# Side-chain chemistry at a minibinder interface with a Legionella DUF4949 protein

The binding site on the DUF4949 domain-containing protein from Legionella poses a mixed chemical problem. Its strands expose aliphatic and aromatic side chains, while the adjoining loops present carboxylates and backbone polar groups. A binder has to cover the nonpolar surface while offering partners to any polar groups it takes out of water.

Target sequence: MTFRAKLVAFASALVFAGATFASQENVCPKLGTIQDEGLSLALPIFGNFFAAGQLSNFNMDSIWAFAIAPVEADSEDDAINTGNDILSGMNAPGVVLDKGFCVYDTGNPDTFAVAIEGEMFPIMKIKQYIHRFH

Starting minibinder, 84 residues in three helices: SRFKRLLIEALLRLAKVIREVKKEAEKEGLSREEEADLMFESLGEAVEEIVEELKKEGVSEEKVEMIKGLLLIFIDVYGMMTFN

This is the structural model for those sequences.
């Protein structure tokens, strides 16, 4: 009885767990939402290669970063423009690799697209450690 | 392609490090500052290990630099996203 009552309540969660499979769209940011917002930042990798991306919740419950890399460009603005061209041509939804990690097909074997879910950390401490490793 | 697979595997290793650090932080009752210290030291060490493995596998210097740079960007962005 108690187990069956929990199973009924869990069946409501199973509807959400089934919605989790249907909401693979809600596990990964929707490609259309990413495309509607576009890319607004780029970070240098090395040489003339950049990661072009966007920080947003993309209508999710958390902040996410989406990035297309590598993008060959002469500047951050050029990388953003090139990244947005690539993004505009994408048509496949994200695939969950791990909790908070989604990958997207760019149509190009040499170019990677990823969305990463964020967590809370002190920003000043992060800058300190990043500089130490660069 | 091989590049994408190597990068995906590397990112998944960083994801595992994040989970293990969070598990250790909970177990030891670490402060947020202590957890952040442990997190970024552990992620940095993981990047160094991945780079060494790529070199041993004969991955070209250019591709090793690309993967390293992308992993360091991942760590930077991951940390920045978690600040409100």
């Amino acid at each position: 009885m108690t187990f069956r009552a929990k199973l009924v309540a869990f069946a409501s969660a199973l509807v959400f767990a089934g919605a989790t499979f249907a909401s693979q769209e809600n596990v990964c940011p929707k490609l259309g939402t990413i495309q509607d917002e576009g890319l607004s930042l780029a970070l240098p990798i090395f040489g003339n290669f950049f990661a072009a991306g966007q920080l947003s919740n993309f209508n999710m419950d958390s902040i996410w970063a989406f990035a297309i890399a590598p993008v060959e460009a002469d500047s951050e603005d050029d990388a953003i423009n090139t990244g947005n061209d690539i993004l505009s041509g994408m048509n496949a939804p994200g695939v969950v690799l791990d909790k908070g990690f989604c990958v997207y097909d760019t149509g190009n074997p040499d170019t990677f697209a990823v969305a990463i879910e964020g967590e809370m950390f002190p920003i000043m401490k992060i800058k300190q450690y990043i500089h130490r490793f660069h | 392609s091989r590049f994408k697979r190597l990068l995906i595997e590397a990112l998944l290793r960083l994801a595992k490090v994040i989970r293990e650090v969070k598990k250790e932080a909970e177990k030891e009752g670490l402060s947020r500052e202590e957890e952040a210290d442990l997190m970024f030291e552990s992620l940095g060490e993981a990047v160094e290990e991945i780079v060494e493995e790529l070199k041993k596998e004969g991955v070209s210097e250019e591709k090793v630099e690309m993967i390293k740079g992308l992993l360091l960007i991942f760590i930077d962005v991951y940390g920045m996203m978690t600040f409100n």

All structures and outcomes described here are computational predictions, and none has been measured. Each mutant is made from the running best and compared with it. Target residues are identified as such, and all other residues belong to the binder.

## Helix 3 and the target's strands

Provided G69->T, F74->Q and M81->Y are present together, the binder's hold on the target is predicted to loosen greatly. In the starting design, M81 nestles among target L55, W64, A65, I116 and G118, F74 rests on target I116, and G69 grazes target I45. The mutant cannot be placed reliably, so its contacts are unknown. A rigid tyrosine may fit poorly where flexible methionine sits, and glutamine makes a nonpolar contact polar, but neither effect is isolated. The starting design is kept.

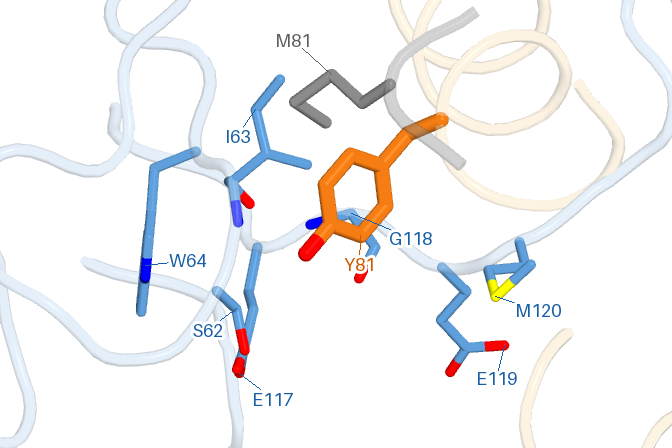
M81->Y, with the mutant laid onto the earlier design's pose near target I63, W64, E117 and G118; the old side chain is gray, the new one orange and target residues blue. These views use one predicted model apiece and draw its polar contacts as dashes; a bond that most other predictions lack is treated as absent in the text.

## Helix 1 and its target neighbours

The A15->H mutant is predicted to be far better able to bind the target. Alanine at this helix 1 position only just reaches target D98. Histidine lies against target D98, G100 and F101, and hydrogen bonds to target D98 and the backbone of target K99 and G100. Its flat, polar ring probably suits a loop that offers hydrogen-bond partners beside an aromatic residue.

Elsewhere, R19 settles against target D98, E20 forms a salt bridge with target K6 and L38 meets target F3, while I8 leaves target L97. A15->H is carried forward.

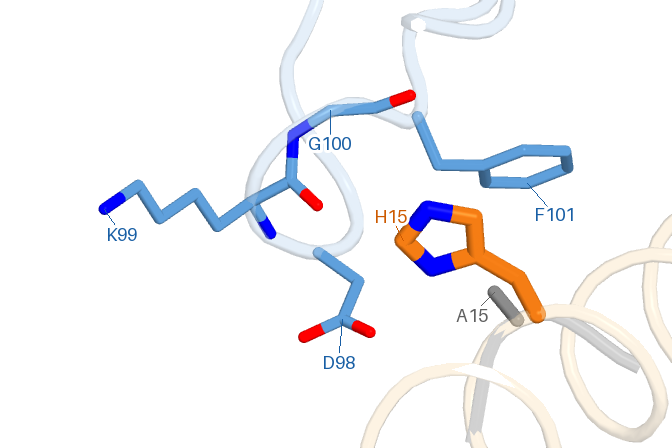
A15->H beside target D98, K99, G100 and F101, with the old binder laid onto the new pose.

Following L7->S, E65->K and D76->R, predicted binding is enhanced. Position 7 in helix 1 stays against target F112, and position 65 in helix 3 stays against target F46. Position 76 has no stable partner in either design. I8 gains target V103 and N84 loses target Y129, while M66 parts from target P70. These contacts do not clearly explain the gain, and no single mutation can be credited. All three join H15 in the running best.

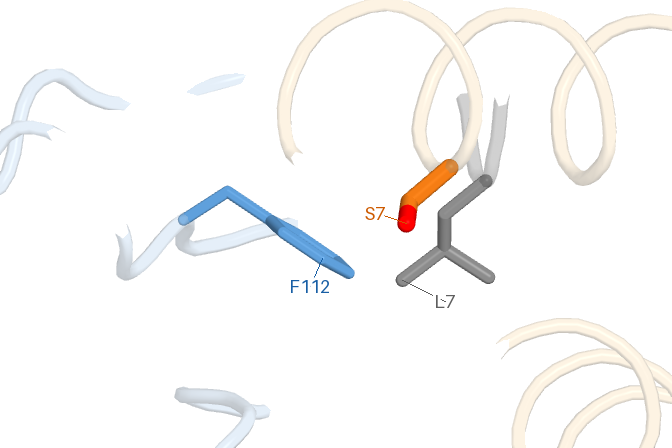
L7->S beside target F112.

Carrying K16->R, K22->A and E41->D, the modelled complex appears about as stable as the running best. K16 lies against target F10 and D98, and arginine keeps the former contact while forming a salt bridge with the latter. A22 drops a marginal contact with target E119, and the shorter D41 loses the salt bridge to target R4. The binder shifts, with E62 meeting target F46. Gains and losses may cancel, and the mutations are not kept.

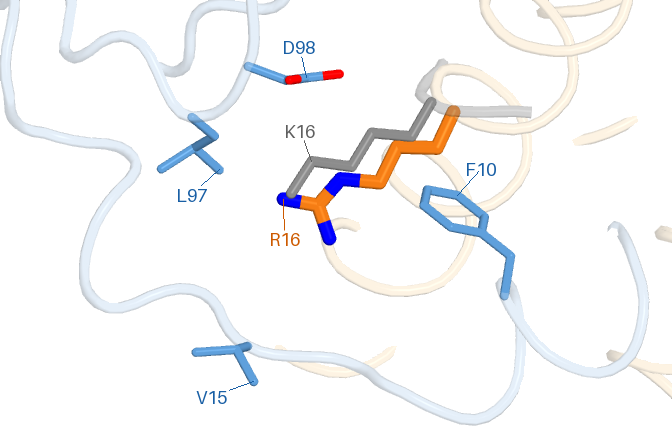
K16->R among target F10, V15, L97 and D98.

With R13->E present, the binder's hold is expected to stay much the same. Arginine touches target A11 and hydrogen bonds to its backbone. Glutamate keeps the contact in a shifted pose but lacks the bond, which suggests that neither the bond nor the positive charge is essential. R13 stays.

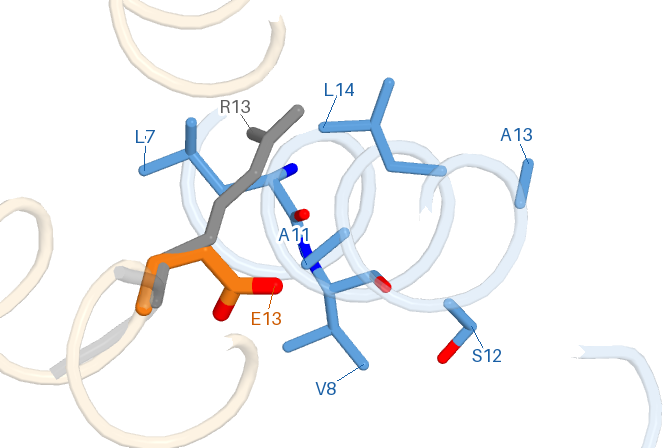
R13->E near target V8, A11, S12 and L14.

## Around target F46, P109 and the N-terminal helix

The mutant with E53->T, E62->V and M66->I is predicted to be about as able to bind as the running best. In helix 2, position 53 exchanges a glancing contact with target A11 for a fuller one with target L14. In helix 3, V62 loses a faint contact with target F46, while I66 keeps target I45 and F49 and adds target P70. This nonpolar patch seems to accept a branched side chain as readily as methionine. None of the mutations is retained.

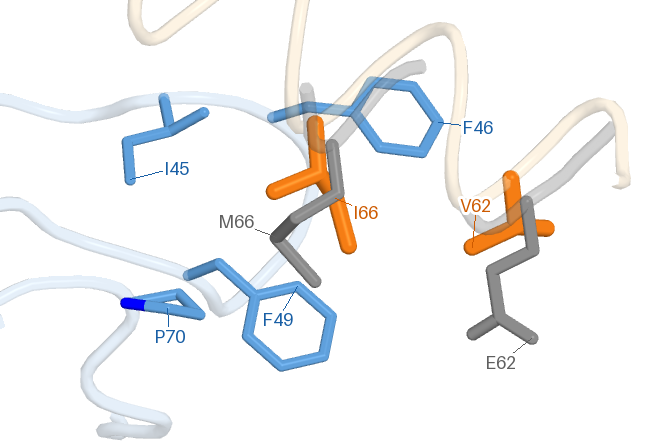
M66->I and E62->V with target I45, F46, F49 and P70.

Following S1->N, E41->D and M80->P, predicted binding is reduced. N1 reproduces serine's hydrogen bonds to target D110 and the backbone of target P109. D41 again gives up the salt bridge to target R4, a loss tolerated in the earlier combination. P80 touches target I126, whereas methionine has no persistent partner. Proline is nevertheless a plausible cause, since it lacks a backbone NH and may distort helix 3 next to M81. The running best is unchanged.

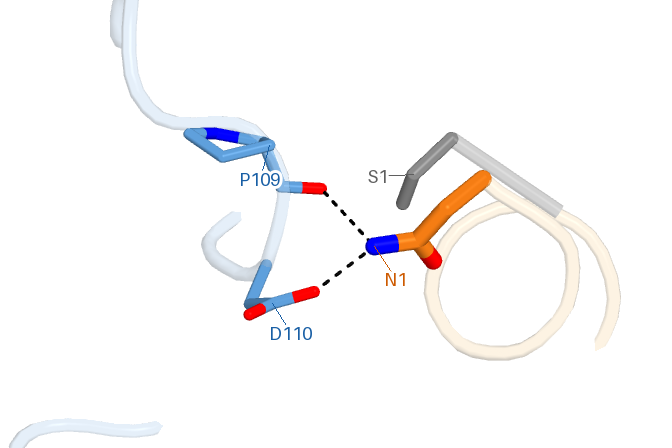
S1->N beside target P109 and D110.

Carrying S42->V, the computed complex appears roughly as stable as the running best. Serine in helix 2 skims target F3 and L7, and valine sits more fully against target L7. V17, E20 and E24 also meet target A11, F10 and L7, respectively. More contact with the target's N-terminal helix brings no evident benefit, and S42 remains.

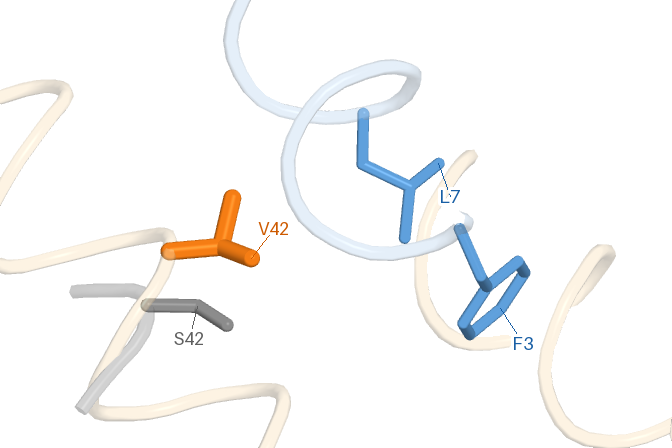
S42->V beside target F3 and L7.

Provided E24->V is present, the predicted hold on the target is essentially unchanged. E24 in helix 1 leans on target F3, whereas valine finds no lasting partner. That contact apparently contributes little, and the mutation is set aside.

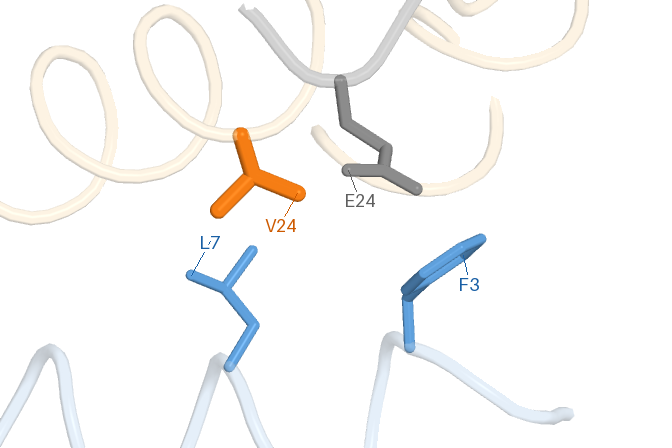
E24->V with target F3 and L7.

The combination K16->G, K65->Q and M66->L is expected to leave the binder about as able to bind. Glycine removes the contacts of K16 with target F10 and D98, and neighbouring H15 no longer rests on target G100. Q65 stays on target F46, while L66 keeps target F49 and trades target I45 for target F46. Positive charge at positions 16 and 65 thus seems dispensable in this setting. The running best stands.

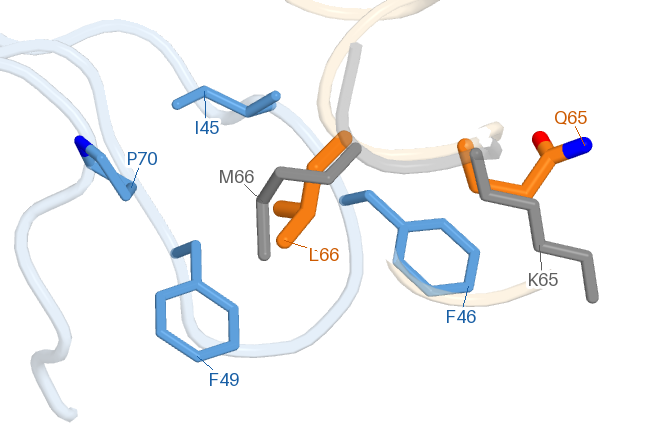
M66->L and K65->Q with target I45, F46, F49 and P70.

Following E9->L, computed binding is largely unaltered. Glutamate in helix 1 brushes target V15, whereas leucine lies against target L14 and F16. K4, E20 and E62 gain contacts with target D110, F10 and F46, respectively. Leucine matches its nonpolar neighbours, so the contacts do not explain the lack of improvement. E9 is kept.

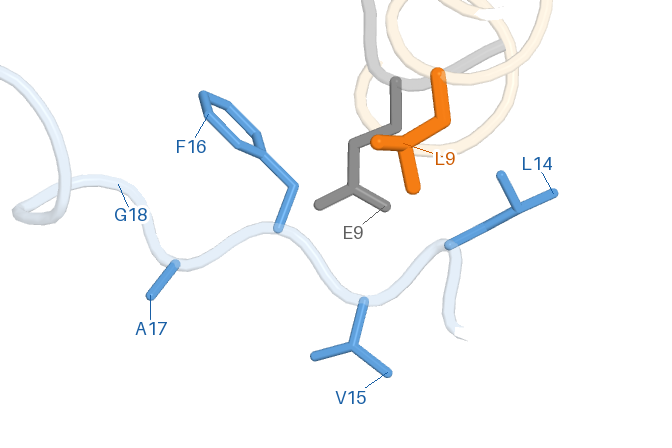
E9->L alongside target L14, V15, F16, A17 and G18.

Carrying F3->I, R32->G and T82->V, the modelled complex appears about as stable as the running best. Binder position 3 leaves target P70 and only grazes target D110. G32 loses the salt bridge to target E119, and V82 leaves that same residue for a faint contact with target M120. In the shifted pose, M66 reaches target P70 and E62 meets target F46, which may compensate. The mutations are not carried forward.

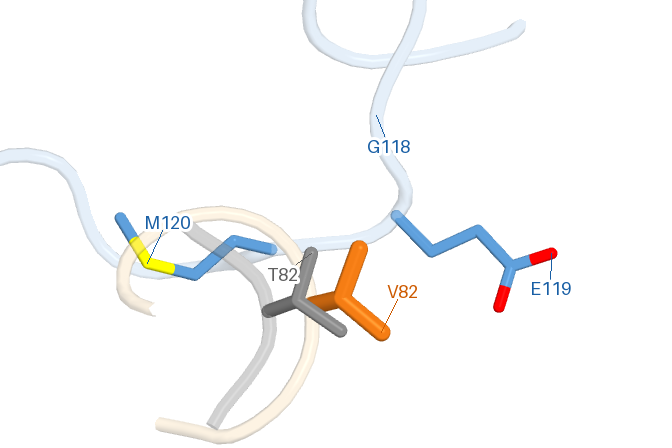
T82->V near target G118, E119 and M120.

## The target-facing sides of helices 1 and 2

With S7->F, E9->H and R19->Q present, the binder's hold is predicted to loosen sharply. Q19 loses both the salt bridge and the close contact that arginine makes with target D98. F7 still touches target F112, but I8 and L11 lose that ring as binder F3 gains it. L11 meets target V114, M66 meets target P70, and S1 loses its hydrogen bond to target D110. H9, like glutamate, hardly reaches target V15. Crowding around target F112 and the missing charge pair are both plausible causes. The mutant is discarded.

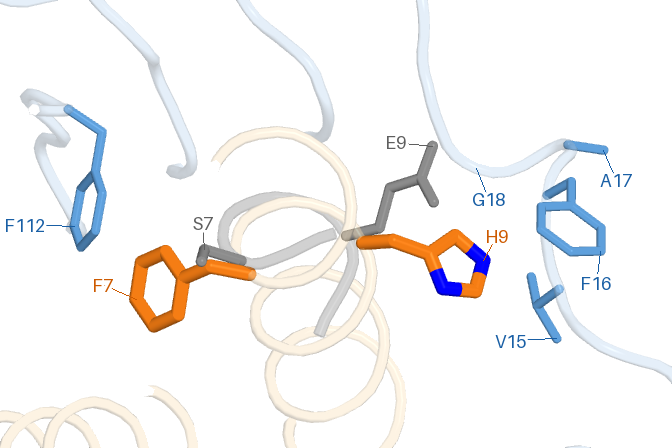
E9->H and S7->F with target V15, F16 and F112.

The mutant with S42->T, E45->K and T82->Y is modelled as about equally able to bind. T42 remains at the fringe of target L7, the charge reversal at position 45 removes a salt bridge with target R4, and Y82 loses target E119. As the binder shifts, V17, E20 and V21 meet target A11, F10 and L7, respectively, perhaps offsetting the losses. The running best is retained.

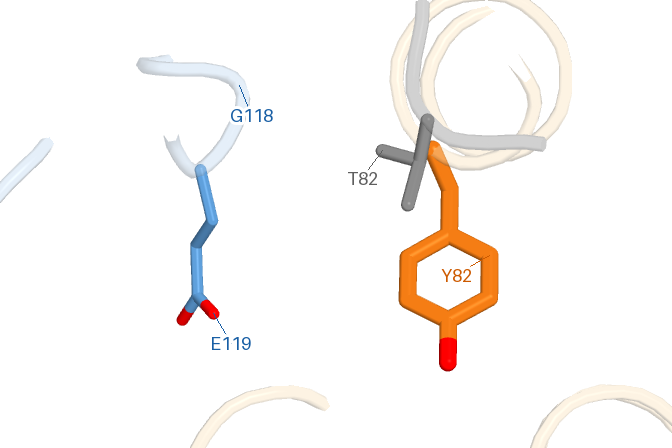
T82->Y near target G118 and E119.

Following K4->F, I8->W and I50->D, predicted binding is greatly reduced. K4 hydrogen bonds to the backbone of target N108 and T111 and lies along target P109 and F112. Phenylalanine touches target T111 and F112, but its ring cannot supply those bonds. The bulky W8 leaves target V103 and F112 for target L97, and M66 meets target P70 in the altered pose. Position 50 has no stable target contact in either form, although aspartate there could destabilize the binder's own fold. Any of the three may contribute, and none is kept.

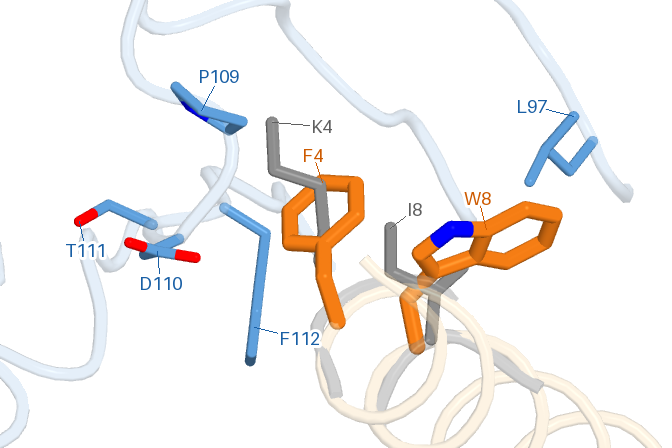
K4->F and I8->W with target L97, P109, T111 and F112, the old binder being laid onto the new pose.

Carrying K16->F, R32->L and F74->M, the computed complex appears similar in stability to the running best, though the pose moves. F16 keeps target F10 but loses target D98, and L32 gives up the salt bridge with target E119. M74 retains target I116 while losing target F101, suggesting that a nonaromatic hydrophobic residue can serve there. The mutations are not adopted.

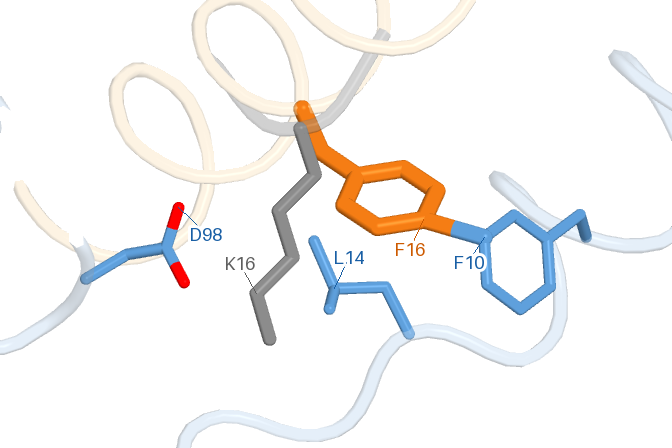
K16->F with target F10, L14 and D98.

Provided E9->K, H15->A and R19->K are present, the binder's hold is expected to loosen. A15 touches target F101 but loses histidine's contacts with target D98 and G100 and its hydrogen bond to the backbone of target K99. K19 preserves the salt bridge to target D98 and itself reaches target K99, bonding to its backbone. K9 loses only a marginal contact with target V15. Given the effect of A15->H alone, removal of the histidine is the likeliest cause. The running best stays.

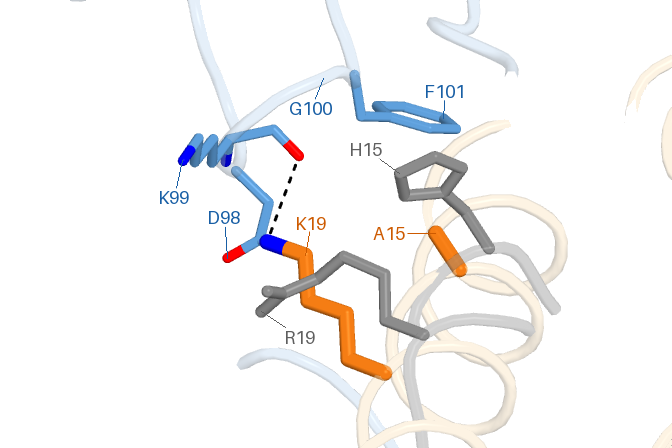
H15->A and R19->K beside target D98, K99, G100 and F101.

The E24->K mutant is predicted to be about as able to bind as the running best. Like valine before it, lysine loses the contact with target F3, again implying that this position matters little. E24 is retained.

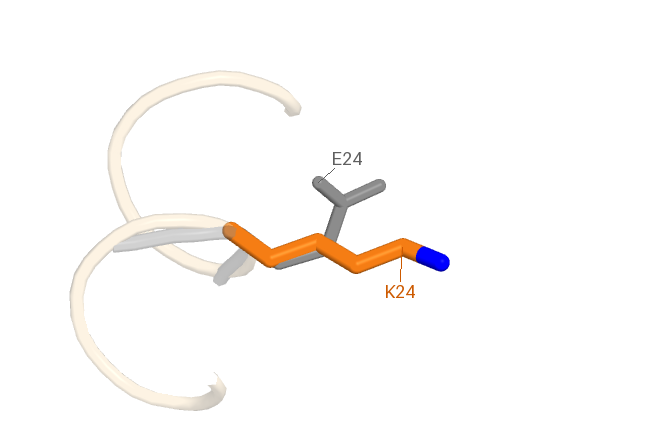
E24->K, with the old binder laid onto the new pose and no target residue near enough to draw.

Following R32->L, E45->Y and E49->I, modelled binding is essentially unaltered. These helix 2 mutations remove the salt bridges from R32 to target E119 and from E45 to target R4, along with the light contact of E49 with target V8 and A11. Y45 and I49 find no lasting partners. In the shifted pose, L32 lies against target Y129 and F133 and K16 hydrogen bonds to the backbone of target T20, possibly making up the difference. The mutations are not kept.

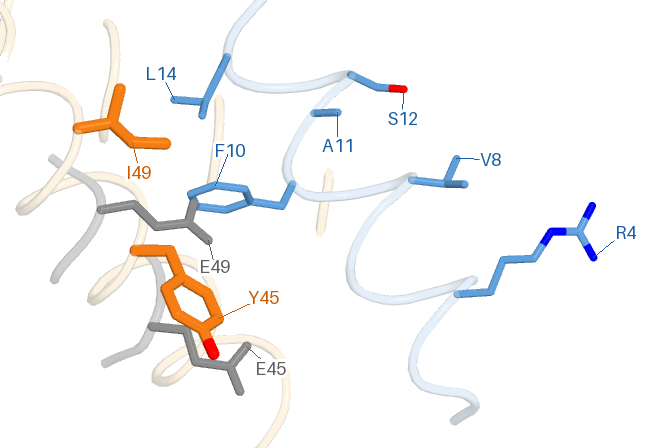
E49->I and E45->Y near target R4, V8, F10 and A11.

## The interface as a whole

The best design overall carries L7->S, A15->H, E65->K and D76->R. It is predicted to bind far better than the starting design, and its interface is modelled with confidence.

Final sequence: SRFKRLSIEALLRLHKVIREVKKEAEKEGLSREEEADLMFESLGEAVEEIVEELKKEGVSEEKVKMIKGLLLIFIRVYGMMTFN

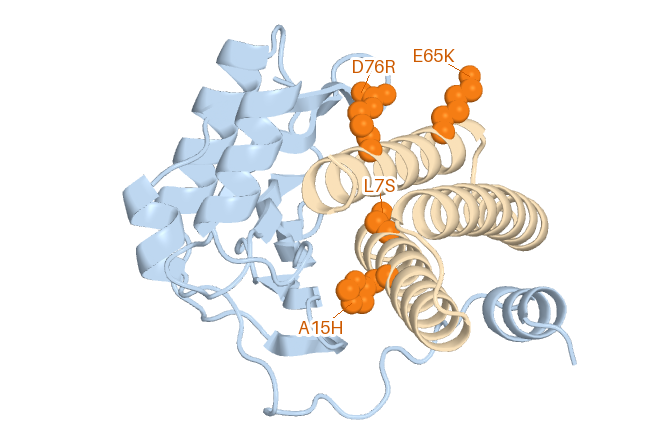
The whole final complex, with the target pale blue, the binder pale orange and the side chains that differ from the start as orange spheres.

The predictions most clearly favor histidine at position 15, where a polar ring can both cover and hydrogen bond to the target segment from D98 to F101. Evidence from combined mutations also favors a positive residue at position 19 for target D98, and a hydrogen-bond donor such as lysine at position 4 for the backbone of target N108 and T111. Between these polar sites, I8, L11 and L12 cover target L97, F101, V103 and F112, with a small serine accommodated at position 7.

On helix 3, the favored design places M81 in the hollow around target L55, W64 and I116, with L70 and I73 on target I45. Position 74 appears to accept phenylalanine or methionine, and position 66 methionine, isoleucine or leucine. The helix 2 salt bridges seem replaceable, and extra contact with the target's N-terminal region yields no predicted gain.

The changes to avoid are inferred from mutants carrying several mutations at once. With that caveat, the predictions disfavor large aromatics at positions 4, 7 and 8, loss of the ring at 15 or the charge at 19, aspartate at 50, a polar residue at 74, proline at 80 and tyrosine at 81.